The starting design is a 67-residue minibinder that lays its first helix across TsaE, a tRNA threonylcarbamoyladenosine biosynthesis protein from Bacteroidota, with support from its second helix. All structures and outcomes here are computed views of the interface, not laboratory measurements.

Target sequence: MVYEIKSIETLDKFAQSLIEEWGDKRIFALEGPMGAGKTTIINSICRHLQCMDNVSSPTFAIINVYRTKEQGNIYHFDLYRLKNADELLATGALEYFDSGSWCFIEWPEIADNLLPDDTVWIKIRVLEDDTRRLEVQLKAGNCQKTM

Starting design: SDIAFEEQVRVMRVNFNLLKVRFVRRGGKPDDEAFRELVAFLRGKGYSPEVVRLAEELYDELKRLAQ

Here is the predicted structure of the unmutated complex.
Amino acid sequence: MVYEIKSIETLDKFAQSLIEEWGDKRIFALEGPMGAGKTTIINSICRHLQCMDNVSSPTFAIINVYRTKEQGNIYHFDLYRLKNADELLATGALEYFDSGSWCFIEWPEIADNLLPDDTVWIKIRVLEDDTRRLEVQLKAGNCQKTM
Amino acid sequence: SDIAFEEQVRVMRVNFNLLKVRFVRRGGKPDDEAFRELVAFLRGKGYSPEVVRLAEELYDELKRLAQ
């Protein structure tokens, strides 16, 4: 699935569509360059989940937690400061990915082999006109493993 | 914060463990600035003062290991 974000209105439509089409999933990995708007996108999604807290980048933290009215807690991860999968394991963050809670992960690349197959992978490109082009697919959809 | 105390502790510990990862990477040198930023994060989220005190105890222990 491919989406484009050009404005606050198209950001809001993306967040709504993501929840409608992918809301049976819980883990969302946002891969994109610095300044792509990952935190802004996560904030829009959290608003549609009726988040009660302010969403901000966990700059010097790995994890933020936010309350929702009726959707349970949202866990917002930023793995930028971690070097590799072993460091991620050392933090103890991995247990959240199996908890059934909403998880939104910025800089997910080091966690690829540790994330469940039903992770929704969102690849973000910034186009020349500042449009964000988002490709959304299951992590397992990138797997070429034969049964 | 309406986040349960036990969850606040779990979130604090995960975030504190980033400091431990960096401590190892820095050759066993504490990073006081990063710890102050963690405390500011916990306080800005409205976490219980007891959670902040636990983080401070963990950091004191980390600093003792550096000596």

In the binder's opening loop, D2 forms a salt bridge with target R67, and I3 rests on target V65 and R67. Along helix 1, V11, V14 and L18 cover a nonpolar patch that includes target I62, I63, V65 and A93. Hydrogen bonds run from E7 to target Y75 and Y96, from N15 to the backbone of target I62 and I63, and from N17 to the backbone of target T91. Farther along, R22 lies near target R81, and R25 pairs with target E87. From helix 2, E37 meets target F60, while F41 leans on target A61 and N64. Residues belong to the binder unless marked as the target's.

## Mutant 1: L18K, F41M

Together, L18K and F41M are predicted to destabilize the complex severely. L18 originally lies against target I62 and R81, and F41 against target A61 and N64, but the mutant has no reliably modelled binding position. Lysine plausibly suits this site poorly, since it brings a positive charge to a nonpolar side chain and an arginine. Losing the ring at position 41 may also matter.

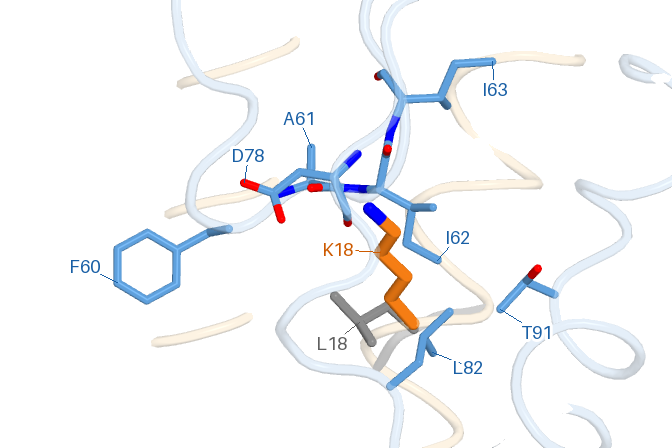
L18K overlaid on the earlier pose, with the old side chain gray, the new one orange and target residues, including F60, I62 and L82, blue. These views use one predicted model apiece and draw its polar contacts as dashes; the text counts only contacts that most of the models share.

## Mutant 2: R10F, V14L, K45I

With R10F, V14L and K45I, the design is expected to be a far weaker binder than the start. R10 and K45 only graze the target beforehand, whereas V14 nestles against target I62, I63 and A93. No dependable pose emerges afterward. Leucine may be too large for the space that valine fills, although the three mutations cannot be separated.

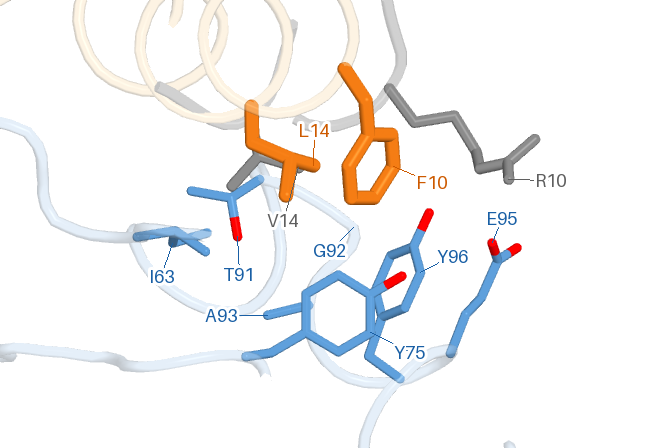
V14L and R10F with target residues including I63, A93, E95 and Y96.

## Mutant 3: E7I, L18D, R25Y

A large destabilization is predicted for E7I, L18D and R25Y, so the start remains the running best. The mutant cannot be placed with confidence, but chemistry suggests several costs. Isoleucine cannot reproduce the hydrogen bonds of E7 to target Y75 and Y96, aspartate puts a charge where L18 covers target I62, and tyrosine lacks the charge that pairs R25 with target E87.

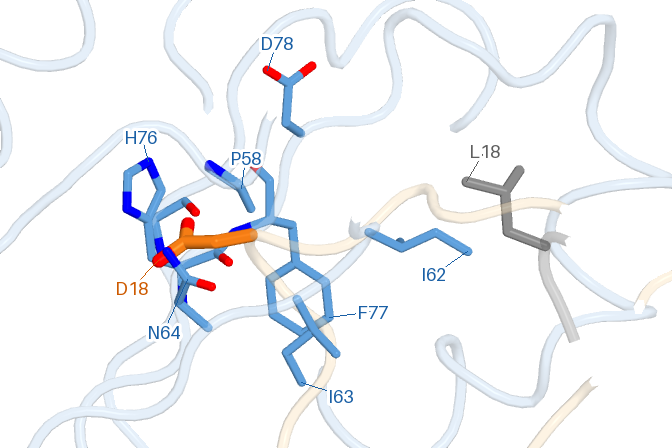
L18D overlaid on the earlier pose, with target residues including I62, I63 and D78.

## Mutant 4: A4P, K20V

The pair A4P and K20V leaves predicted stability about the same and is not carried forward. Neither position 4 in the opening loop nor position 20 in helix 1 holds a steady contact with the target, before or after. That probably explains why such marked changes in chemistry are tolerated.

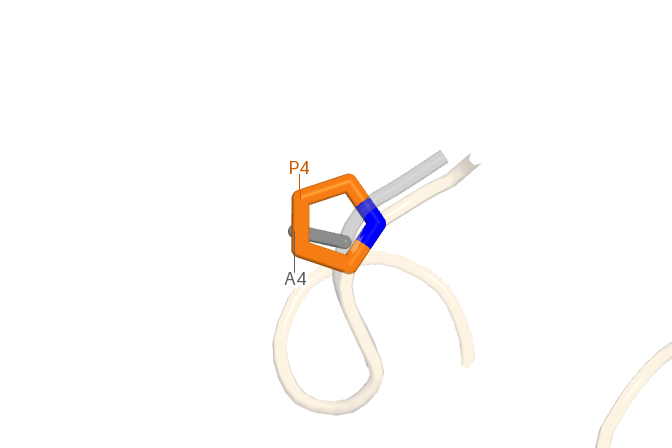
A4P, with no target residue near enough to be drawn.

## Mutant 5: D2G, K20V

Combining D2G with K20V is predicted to stabilize the complex, and this mutant becomes the running best. The salt bridge from D2 to target R67 gives way to a glancing contact from glycine, while position 20 stays off the interface. Since K20V also appears in the neutral mutant 4, D2G is the likelier contributor, though it is not tested alone. The contacts do not explain the gain, but they show that a modelled salt bridge can be dispensable.

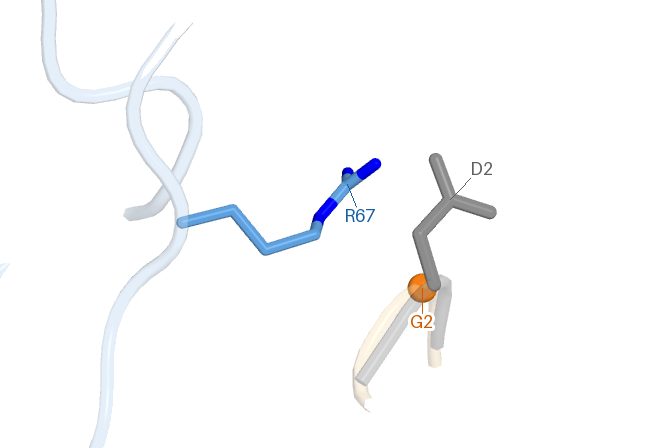
D2G beside target R67.

## Mutant 6: I3V, L38V

Adding I3V and L38V is expected to give a weaker binder than the running best. Position 3 still rests on target V65 and R67, and position 38 in helix 2 still brushes target F60. Each side chain loses a carbon, which might loosen the fit, but the contacts reveal no clear cause.

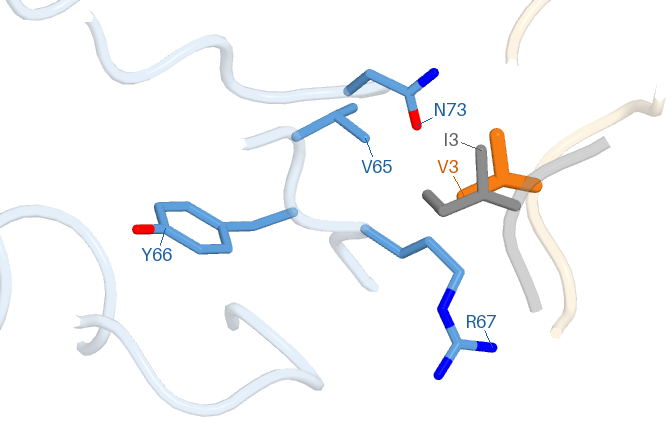
I3V with target V65, Y66, R67 and N73.

## Mutant 7: E7L, V11K

E7L and V11K are predicted to destabilize the complex greatly. In the running best, E7 bonds to target Y75 and Y96, and V11 sits on target V65 one helical turn away. The mutant finds no convincing pose. Both mutations plausibly mismatch their surroundings, with leucine offering no partner for the tyrosine hydroxyls and lysine bringing charge to a nonpolar contact.

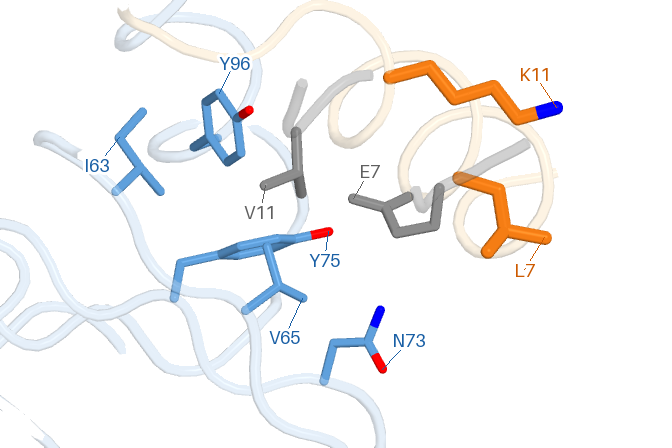
E7L and V11K with target I63, V65, N73, Y75 and Y96.

## Mutant 8: E7F, N17T

A much weaker binder is expected from E7F with N17T. Its placement is uncertain, so only the old contacts offer clues. Phenylalanine might seem a natural neighbor for target Y75 and Y96, but it cannot replace glutamate's hydrogen bonds to them. Threonine is polar, yet it may be too short to reach the backbone of target T91 as N17 does.

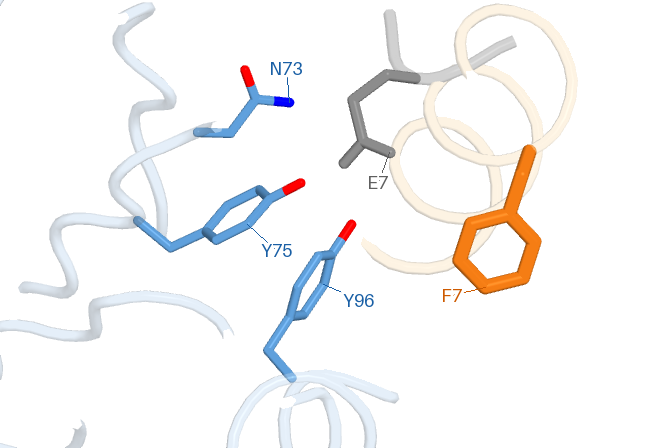
E7F overlaid on the earlier pose, beside target N73, Y75 and Y96.

## Mutant 9: E7F, V14L

When E7F is paired with V14L, the prediction is a sharply destabilized complex. The mutations replace the partner of target Y75 and Y96 and enlarge the side chain facing target I63 and A93, and no trustworthy pose results. Each has already appeared in a poorly faring mutant, which casts suspicion on both without isolating either.

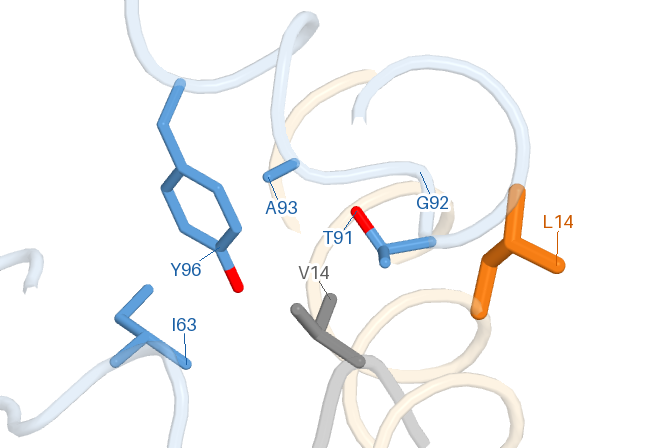
V14L overlaid on the earlier pose, with target residues including I63, G92 and A93.

## Mutant 10: R22M, Y47F, S48A

The mutant carrying R22M, Y47F and S48A is expected to be a stronger binder and becomes the running best, retaining D2G and K20V. Where R22 holds a positive charge close to target R81, M22 settles against the ring of target F60. In the loop after helix 2, F47 makes fuller contact with target V65 than tyrosine does, while position 48 remains without a steady contact.

The unchanged K45 also gains a hydrogen bond to target N64 and contact with target V65. Relief of charge repulsion and better nonpolar packing are both reasonable explanations, but the credit belongs to the set.

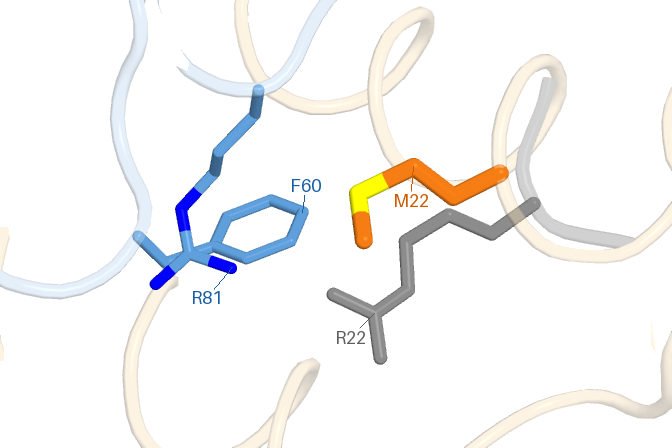
R22M beside target F60 and R81.

## Mutant 11: G2N, M22L, G46R

Predicted binding is essentially unchanged by G2N, M22L and G46R, and the running best stands. Asparagine skims target R67 much as glycine does, and loop position 46 makes no lasting contact in either form. L22 keeps the contact with target F60 and adds one with target R81, suggesting that either aliphatic side chain can serve here.

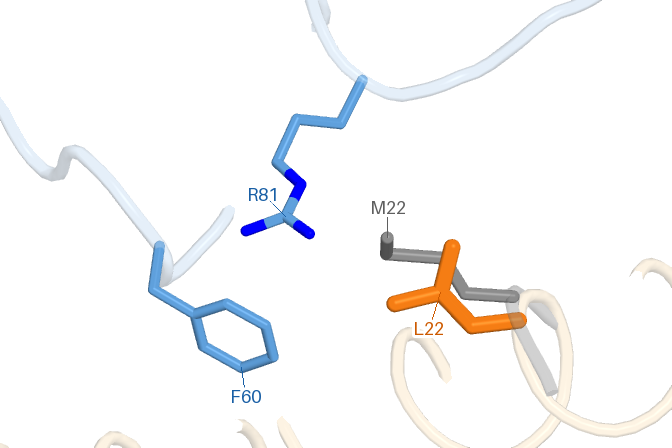
M22L beside target F60 and R81.

## Mutant 12: S1W, F41T

S1W and F41T are predicted to destabilize the complex by a wide margin. At position 1, a backbone hydrogen bond with target R67 is exchanged for packing against it. F41 leans on target N64, whereas the smaller T41 only grazes target F60. K45 also loses its hydrogen bonds to target N64 and the V65 backbone, along with its packing on target V65. The ring at position 41 may help seat helix 2, though an effect of the tryptophan cannot be excluded.

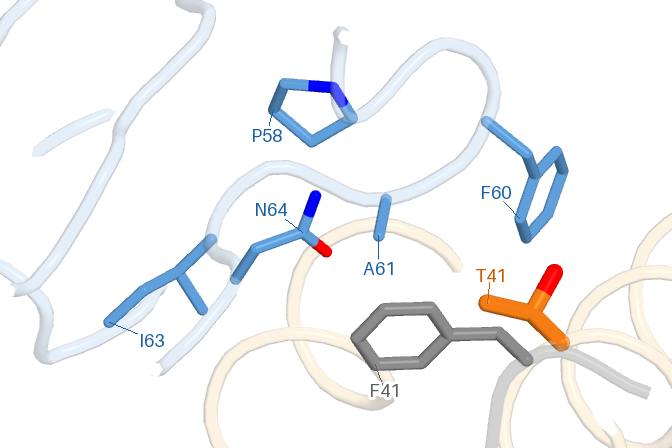
F41T with target residues including F60, A61 and N64.

## Mutant 13: L19E, M22F

Introducing L19E and M22F is expected to make a far weaker binder. L19 and M22 both lie against target F60 in the running best, and the mutant has no well-defined pose. A carboxylate is probably a poor cover for that aromatic ring, and a rigid phenylalanine may not fit where methionine or leucine does.

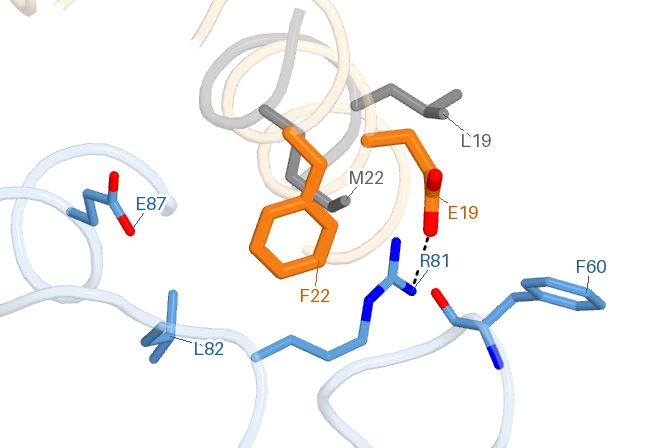
M22F and L19E with target F60, R81, L82 and E87.

## Mutant 14: S1D, E7V, N17M

For S1D, E7V and N17M, the predicted destabilization is large. All three original residues take part in hydrogen bonds: S1 with target R67, E7 with target Y75 and Y96, and N17 with the backbone of target T91. The new contacts cannot be modelled reliably, but losing the polar groups at positions 7 and 17 is a plausible cause.

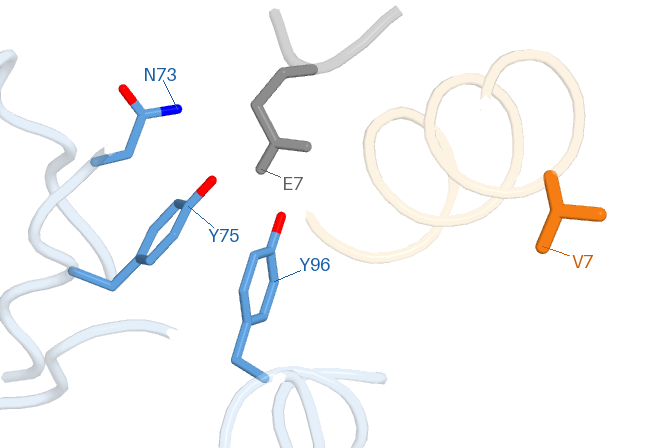
E7V overlaid on the earlier pose, beside target N73, Y75 and Y96.

## Mutant 15: N15L, L19D

N15L with L19D yields what is expected to be a much weaker binder. L15 touches target A61 and I63 but lacks asparagine's hydrogen bonds to the backbone of target I62 and I63. Position 19 trades packing on target F60 for a salt bridge with target R81. Elsewhere, V11 loses contact with target V65, V14 with target I63, and K45 no longer bonds to target N64. The new charge pair apparently cannot compensate for this broader loosening.

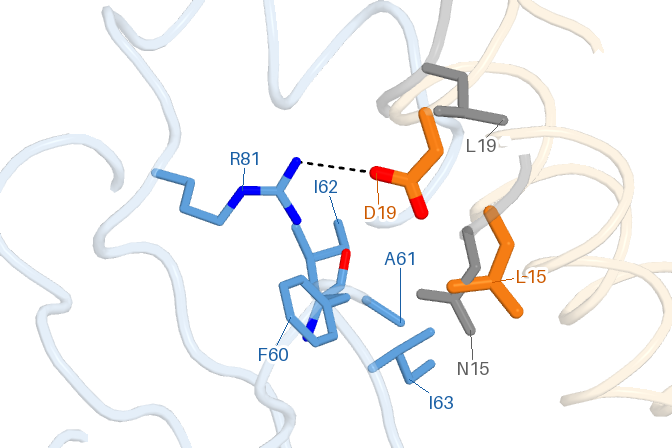
N15L and L19D with target F60, A61, I62, I63 and R81.

## Mutant 16: R26N, L38Y, F41L

R26N, L38Y and F41L are predicted to destabilize the complex and are not kept. In the running best, R26 of helix 1 forms a salt bridge with target E87 and a hydrogen bond to the backbone of target R81, despite lying against the like-charged target K83. The shorter N26 has no steady contact. Y38 gains only light contact with target F60 and A61, and L41 merely skims target A61 and N64. K45 also lets go of target V65, and V14 of target I62, so the cost may be spread across both helices.

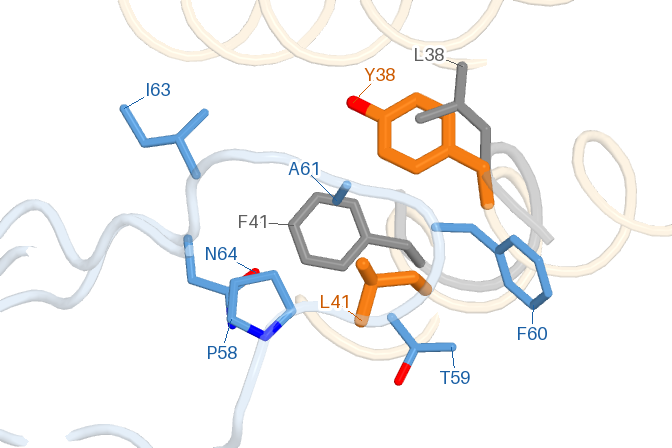
F41L and L38Y with target residues including F60, A61 and N64.

## The resulting design

The best design overall is mutant 10, which carries D2G, K20V, R22M, Y47F and S48A. Its interface is modelled with confidence, and it is expected to be a stronger binder than the start.

Final sequence: SGIAFEEQVRVMRVNFNLLVVMFVRRGGKPDDEAFRELVAFLRGKGFAPEVVRLAEELYDELKRLAQ

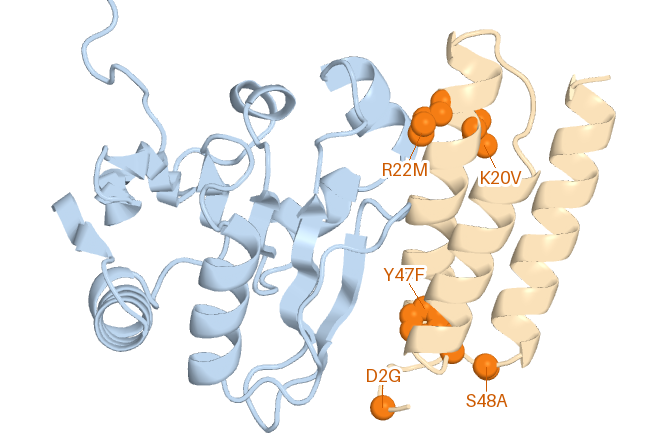
The whole final complex, with the target pale blue, the binder pale orange and the side chains that differ from the start as orange spheres.

Because every mutant combines mutations, preferences at single positions remain inferences. The predictions favor a nonpolar face on helix 1: compact valines at 11 and 14 against target V65, I62, I63 and A93, with leucines at 18 and 19 and methionine or leucine at 22 around target F60. They also favor keeping the polar anchors, namely E7 for target Y75 and Y96, N15 and N17 for the target backbone, and R26 for target E87. Around target N64 and V65, the preferred support comes from isoleucine at 3, phenylalanines at 41 and 47, and a hydrogen-bonding lysine at 45.

Positions 2, 4, 20 and 46 appear to allow variation. The predictions argue against charges at 11, 18 or 19, nonpolar replacements at 7, 15 or 17, extra bulk at 14, a smaller side chain at 41, and a positive charge at 22 beside target R81.